# Fitting a minibinder to a molybdate transport regulator

A serine at the end of a short loop between two helices marks this site on the molybdate transport system regulatory protein from Cytophagales. The target sequence may represent a single domain. The binder has 63 residues and presents two helices to the site.

Target: MERNVEIRLRHWVFVDEVKFFGPGRYELLEHIAETGSIAQAAKEMGLSYKKAWAMVDALNTLGKGPYVVTQKGGTKGGGTVLTDTAREVMAAYKRLNDKLLAALAEEQELLSLI

Starting binder: SREMLLSIEDFLKKVNQANEDFMEKVKANKGKFSKKDYKKIMEAIDAVSAILDDLMDFVKSLL

Backbone model:
């Protein structure tokens, strides 16, 4: 049986030397969009509520504009929602990640030497 | 293995939930503690939360 040799990749976007966006914050935003709740998103990720709020605060403070806001409910539900900025960043992050993975799939020299 | 890491992740989610539930119970019974004791137990709960968050971050970094 031949060995399984693979590259694993994670990437982070930095703003002024501060880690701003990566796999964890992408996952957090997915859960917020799905559930409408930072508390529920924290539960889904297995993180404390305090940490989930800190991650949201970091996004809202360091980003070009807010990522996560409270929506006033005129109907059945106010809740926590993503802004258009957050959705656009998530889509671009995923597209970049897909490009990076495609580039890694072409890698042969490093894998042949290991 | 990835399967083992996913199992550990699931375990950590359960432990985190238990700690959060305990925190809520302590808050709900705040009046049954002295100010000093309440502060000490809440600080301990916070310390546990921080450790669990670090462990979860580490496990997720390996997935």
């Amino acid at each position: 049986m031949e060995r399984n040799v693979e590259i694993r990749l994670r990437h982070w976007v930095f703003v002024d030397e501060v880690k701003f966006f990566g796999p964890g914050r992408y996952e957090l935003l997915e859960h917020i969009a799905e559930t409408g709740s930072i508390a529920q998103a924290a539960k889904e990720m297995g993180l404390s509520y305090k940490k989930a709020w800190a991650m949201v605060d970091a996004l809202n403070t360091l980003g070009k504009g807010p990522y996560v806001v409270t929506q006033k409910g005129g109907t059945k539900g106010g809740g926590t929602v993503l802004t258009d900025t957050a959705r656009e960043v998530m889509a671009a992050y995923k597209r970049l990640n897909d490009k990076l993975l495609a580039a890694l799939a072409e890698e042969q020299e490093l894998l042949s030497l290991i | 293995s990835r399967e083992m890491l996913l199992s550990i992740e699931d375990f950590l989610k359960k432990v985190n939930q238990a700690n959060e539930d305990f925190m809520e119970k302590v808050k709900a019974n705040k009046g049954k503690f002295s100010k000093k004791d309440y502060k000490k137990i809440m600080e301990a709960i916070d310390a546990v939360s921080a450790i669990l968050d670090d462990l979860m971050d580490f496990v997720k970094s390996l997935l």

All structures here are generated by a model, and all binding effects are predicted from them rather than measured. Each variant adds mutations to the running best, initially the starting binder.

## The target loop and its flanking charges

Q: Binder Lys13 and Asn16, on helix 1, hydrogen-bond to the target backbone at Glu44 and Leu47, respectively. Claim: K13R/N16I and the running best are predicted to bind about equally. True or false?

A: False; predicted binding is worse. The variant has no reliable placement. Isoleucine cannot make asparagine's hydrogen bond, though either mutation could be responsible.

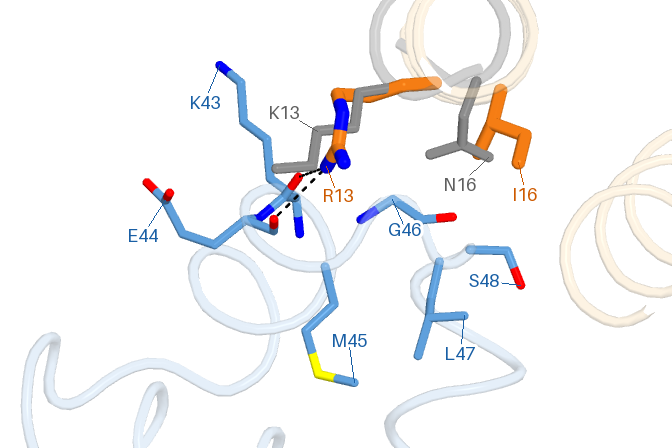
K13R/N16I, with old side chains gray, new ones orange and target Lys43 through Ser48 blue. Only one of the repeated predictions is pictured each time, with dashes for its possible hydrogen bonds; the description keeps to bonds found in a majority of the models.

Q: On binder helix 2, Lys60 forms a salt bridge with target Glu27 and bonds to the Met45 backbone, while Ser61 grazes target Arg10. Would ordering K60S/S61Y give me a better predicted binder?

A: No, a worse one, with an uncertain pose. Serine is uncharged and probably too short to reach lysine's partners.

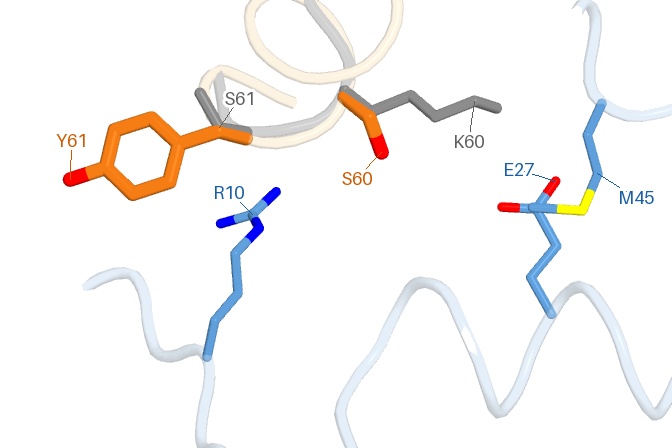
K60S/S61Y overlaid on the earlier pose, with target Arg10, Glu27 and Met45.

Q: Binder Asp53, on helix 2, hydrogen-bonds to both backbone and side chain of target Ser48 and rests against Lys51, which pairs with binder Asp57. Would you keep D53R/D57I or drop it?

A: Drop it; predicted binding suffers. No clear pose emerges. Removing two acids and adding a positive charge probably suits target Lys51 poorly.

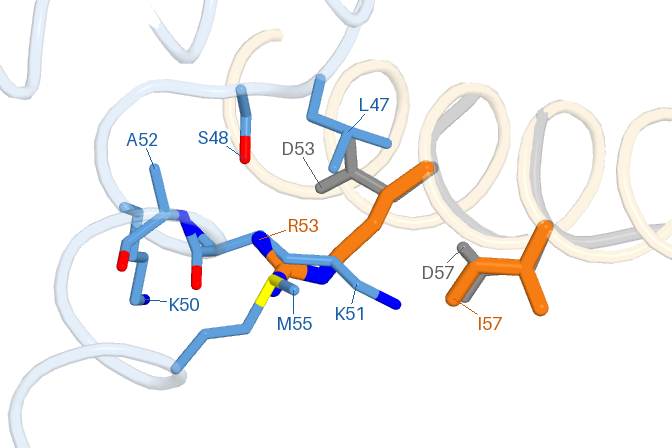
D53R/D57I overlaid on the earlier pose, near target Ser48 and Lys51.

Q: Binder Asp53 holds target Ser48, and the backbone of binder Leu62 bonds to target Arg8. Does D53E/L62R disrupt the modelled association?

A: Yes, it does, leaving the placement in doubt. Glutamate keeps the charge but may overreach Ser48, and the new arginine may repel Arg8.

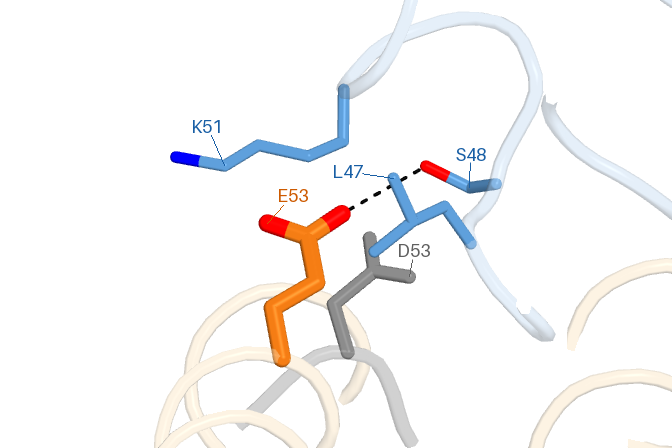
D53E beside target Leu47, Ser48 and Lys51.

Q: Binder Lys13 lies against target Gly46 and, like Asn16, bonds to the target backbone. True or false: K13F/N16L changes predicted binding very little.

A: False; predicted binding deteriorates. The new contacts are unclear, but neither hydrophobic side chain can replace those hydrogen bonds, which may explain the loss.

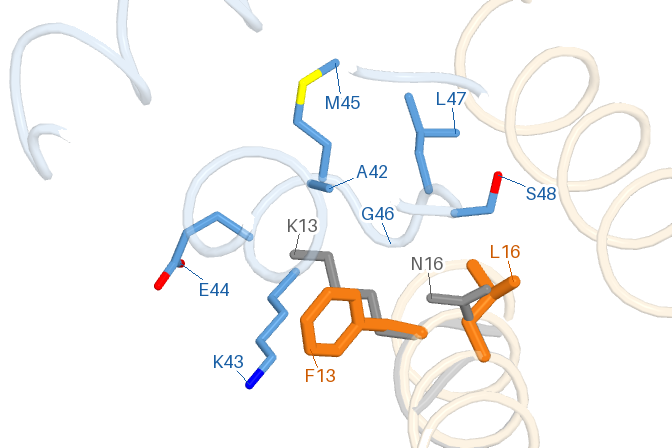
K13F/N16L overlaid on the earlier pose, with target Ala42 through Ser48.

Q: Binder Lys13 and Asp53 bond to target Glu44 and Ser48, respectively. Claim: K13Q/D53F matches the running best in predicted binding. True or false?

A: False; it is expected to bind worse. Its pose is unresolved. Phenylalanine would probably leave the polar groups of Ser48 without a partner.

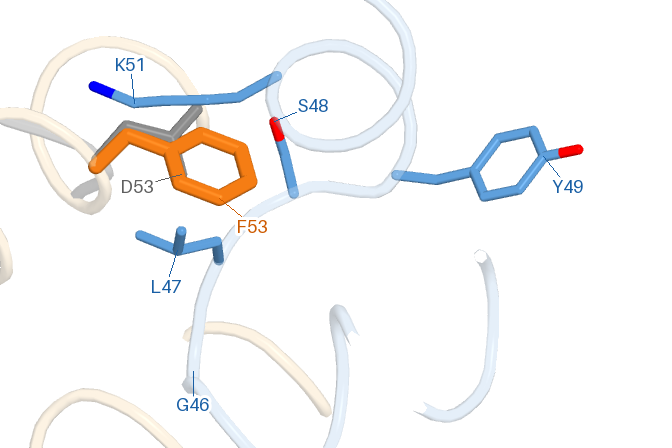
D53F overlaid on the earlier pose, near target Ser48 and Lys51.

Q: D53W/L62Q replaces the binder's partners for target Ser48 and Arg8. Would ordering it give me a better predicted binder?

A: No, a worse one, without a dependable pose. Glutamine retains the backbone that bonds to Arg8, so the bulky tryptophan is the likelier cause.

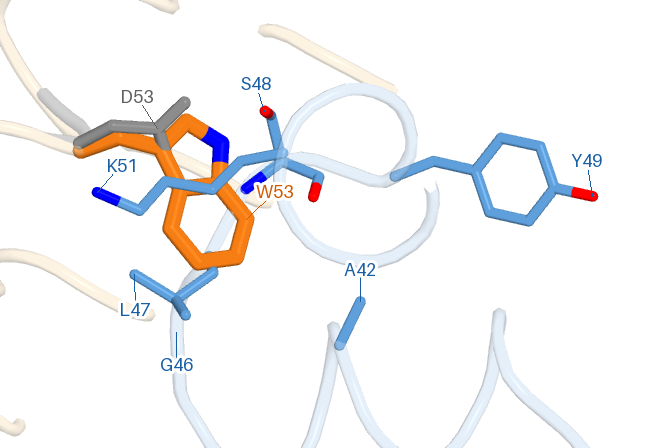
D53W overlaid on the earlier pose, near target Ser48 and Tyr49.

Q: Binder Asp46 brushes target Lys50, two helical turns from where binder Asp53 holds Ser48. Would you keep D46Q/D53Y or drop it?

A: Drop it; computed binding suffers. The model cannot place it firmly. Losing two acids beside target Lys50 and Lys51 plausibly weakens the attraction.

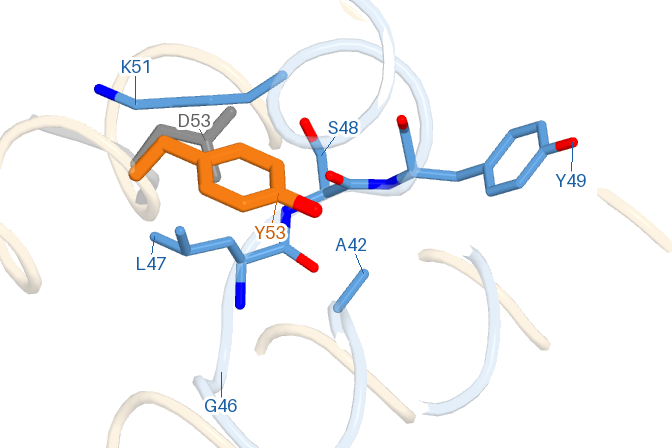
D53Y overlaid on the earlier pose, near target Ser48 and Lys51.

Q: Binder Asn16 bonds to the target's Leu47 backbone, and binder Ser49 just reaches target Ser48. Does N16S/S49T disrupt association?

A: No, predicted association is about the same, and the starting binder remains the running best. Binder Ser16 skims target Gly46 through Ser48, and Thr49 keeps the faint contact. The Asn16 hydrogen bond appears dispensable, at least in this pairing.

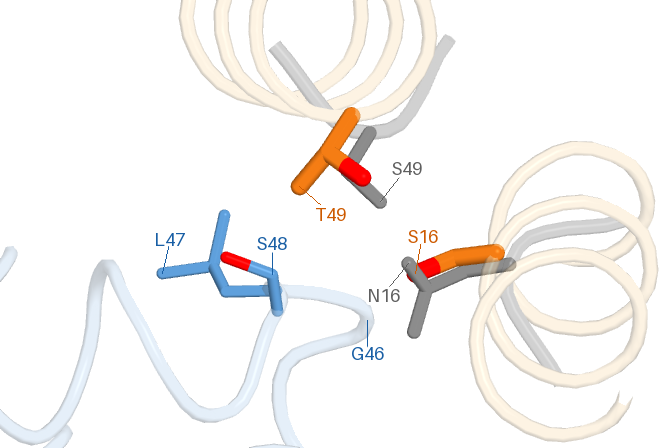
N16S/S49T beside target Gly46, Leu47 and Ser48.

## The target helix before the loop

Q: On binder helix 1, Gln17 only grazes target Lys43, and Glu20 grazes target Ser48 and Tyr49. True or false: Q17S/E20I changes predicted binding very little.

A: False; predicted binding improves greatly, and this becomes the running best. Binder Ser17 now rests against target Lys43, and Ile20 against target Ala42 and Lys43. The pose shifts: binder Asp21 gains a salt bridge to Lys43, and binder Met23 meets target Tyr49. In exchange, binder Lys13 loses its bond to target Glu44, and binder Met56 leaves target Gly46 and Leu47.

Alanine's methyl group and lysine's hydrocarbon stem offer a nonpolar surface that probably suits isoleucine better than glutamate. The smaller Ser17 may also make room, so neither mutation earns sole credit.

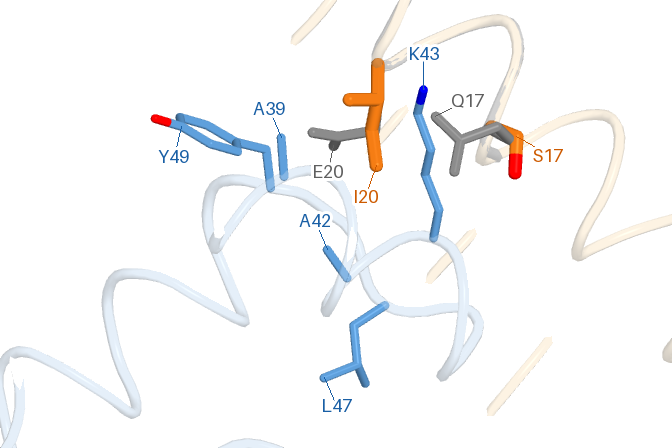
Q17S/E20I, with the old binder overlaid on the new pose, near target Ala42, Lys43 and Tyr49.

Q: Binder Lys13 still leans on target Gly46, while binder Glu24 lightly touches target Ala39 and Lys43. Claim: K13Y/E24Y and the running best are predicted to bind about equally. True or false?

A: False; predicted binding is far worse, and no settled pose appears. The rings may crowd the interface, and removing an acid near Lys43 may add to the cost.

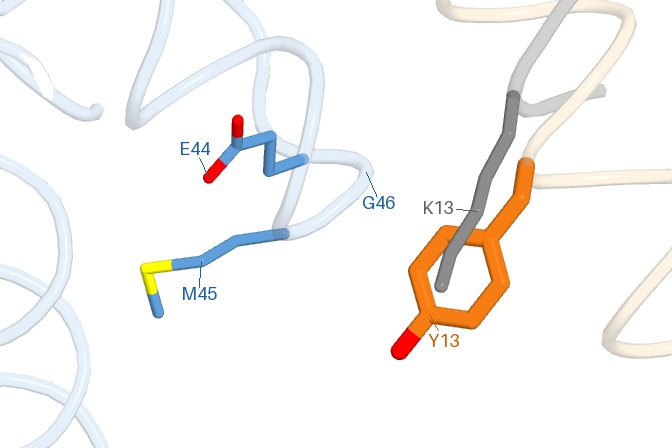
K13Y beside target Glu44, Met45 and Gly46.

## Binder position 49 and residues away from the interface

Q: Binder Tyr38 has no consistent target contact, and binder Ser49 grazes target Ser48. Would ordering Y38F/S49G give me a better binder than I have now?

A: Yes, a far better one by prediction, and both mutations carry forward. Phe38 still lacks a stable contact, and Gly49 only skims Ser48. Binder Asp46 now settles against target Lys50, while binder Lys60 loses its bond to target Met45. These contacts do not readily explain so large a gain. Glycine may let helix 2 sit closer, or phenylalanine may alter the binder's own packing.

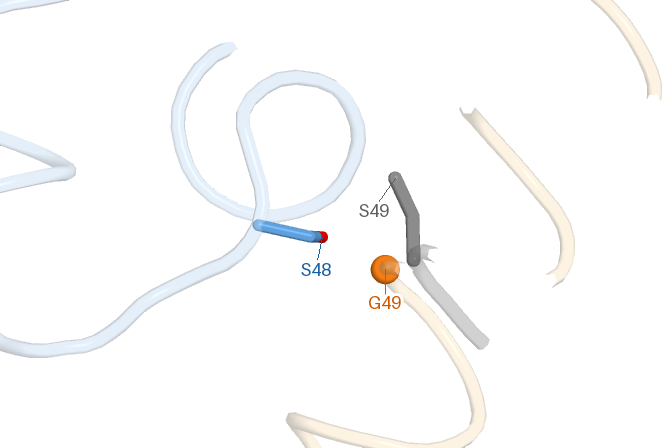
S49G beside target Ser48.

Q: Glu9 and Val15, on binder helix 1, make no lasting target contact. Would you keep E9K/V15A or drop it?

A: Either way; predicted binding hardly shifts, so the running best stays. Binder Lys13 gains contact with target Glu44, but neither new residue engages the target, which probably explains the tolerance.

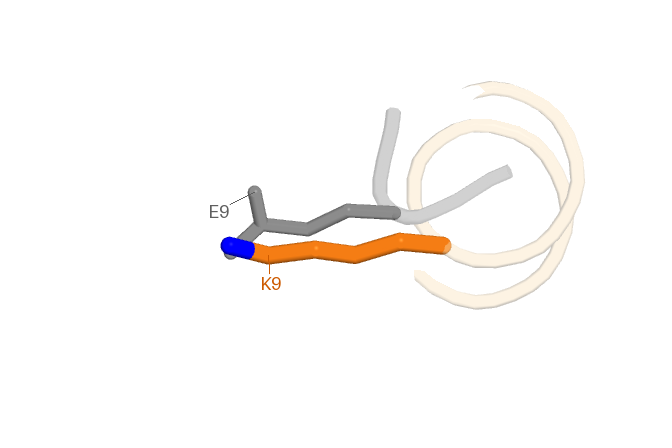
E9K, with no target residue close enough to draw.

## Both sides of the target loop

Q: Binder Ile20 sits against target Ala42 and Lys43, and Gly49 skims target Ser48. Does I20A/G49Q disrupt the modelled association?

A: Yes, severely, and the pose becomes uncertain. Alanine may leave the nonpolar patch uncovered, while glutamine may crowd the loop.

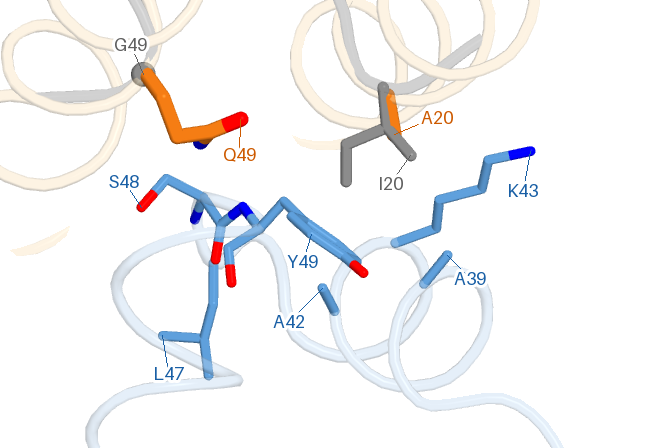
I20A/G49Q overlaid on the earlier pose, near target Ala42, Lys43 and Ser48.

Q: Binder Ile20 covers target Ala42 and Lys43, while binder Asp46 meets target Lys50. True or false: I20M/D46R changes predicted binding very little.

A: False; predicted binding deteriorates sharply, with no trustworthy placement. Arginine probably repels Lys50, and flexible methionine may fit less snugly than isoleucine.

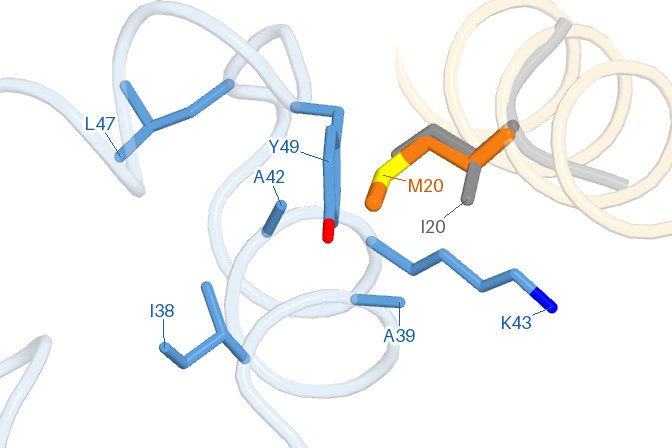
I20M overlaid on the earlier pose, near target Ala39, Ala42 and Lys43.

Q: Binder Lys27 brushes target Tyr49, and the binder's terminal Leu63 brushes target Arg8. Claim: K27I/L63A and the running best are predicted to bind about equally. True or false?

A: True, about equally, and the mutations are not adopted. Both faint contacts fade, suggesting that they matter little. Binder Glu24 gains a salt bridge to target Lys43 without evident net benefit.

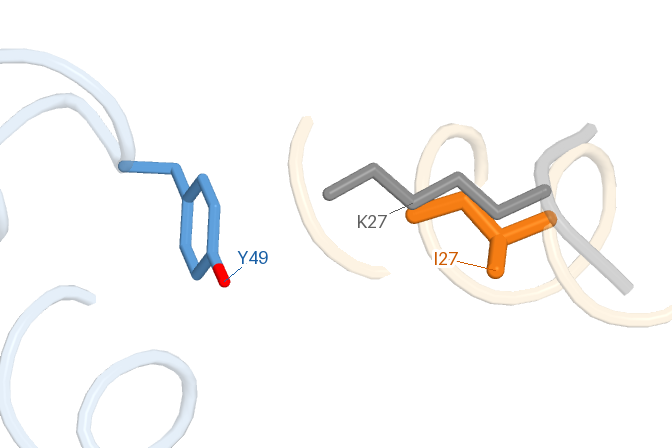
K27I beside target Tyr49.

Q: I20V/D46S shortens the binder side chains resting on target Ala42, Lys43 and Lys50. Would ordering it give me a better predicted binder?

A: No, a far worse one. Val20 contacts target Ala39 and Lys43, giving up Ala42, and Ser46 scarcely reaches Lys50. Poorer nonpolar fit, lost charge attraction or both may be responsible.

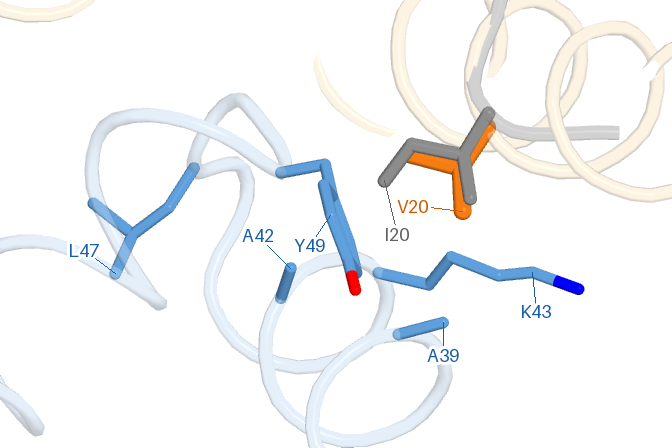
I20V beside target Ala39, Ala42 and Lys43.

Q: Binder Asp21 pairs with target Lys43, and binder Asp53 hydrogen-bonds to target Ser48. Would you keep D21E/D53Y or drop it?

A: Drop it; predicted binding suffers badly, and the pose is unresolved. Glutamate preserves the charge, whereas tyrosine removes an aspartate whose every replacement accompanies a loss. That points to D53Y, although it is never tested alone.

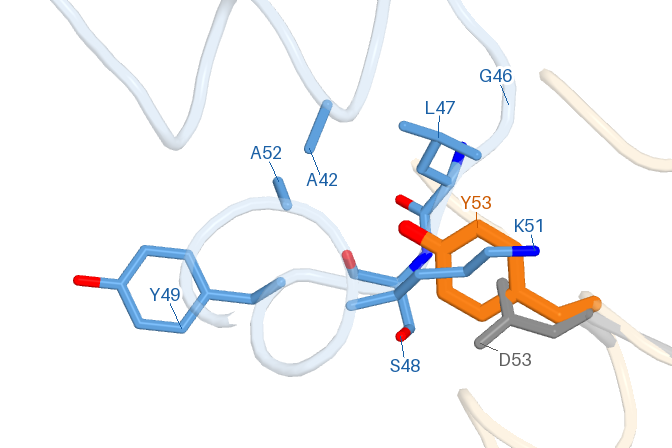
D53Y overlaid on the earlier pose, near target Ser48, Tyr49 and Lys51.

## The whole interface

The best design carries Q17S/E20I/Y38F/S49G. It is predicted to bind far better than the start, and its interface is modelled with confidence.

Final binder: SREMLLSIEDFLKKVNSANIDFMEKVKANKGKFSKKDFKKIMEAIDAVGAILDDLMDFVKSLL

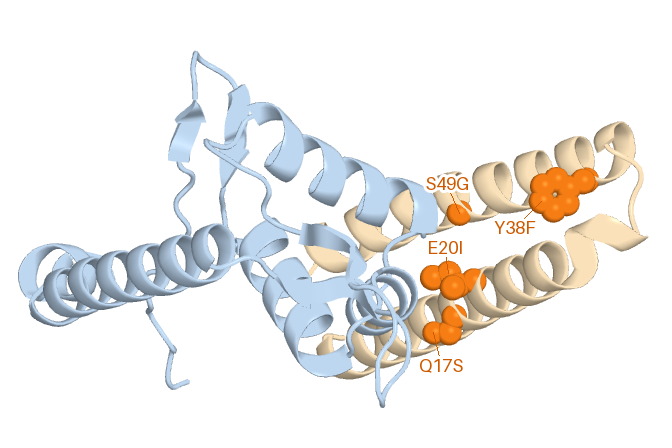
The final complex, with the target pale blue, the binder pale orange and side chains that differ from the start as orange spheres.

On binder helix 2, the predictions favor a row of acids: Asp53 hydrogen-bonding to target Ser48, flanked by Asp46 against target Lys50 and Asp57 paired with target Lys51. They also favor glycine at binder position 49 together with Phe38.

On helix 1, they favor Ile20 against target Ala42 and Lys43, with small Ser17 and acidic Asp21 around that same lysine and nonpolar Met23 against target Tyr49. Binder Asn16 bonds to the loop backbone, though a small polar serine appears tolerated.

Because the mutations come in pairs, single-position preferences remain inferences. Within that limit, the predictions argue against replacing binder Asp53 or Ile20, putting positive charge opposite the target's lysines, or introducing aromatic rings at position 13 and branched hydrophobic side chains at 16.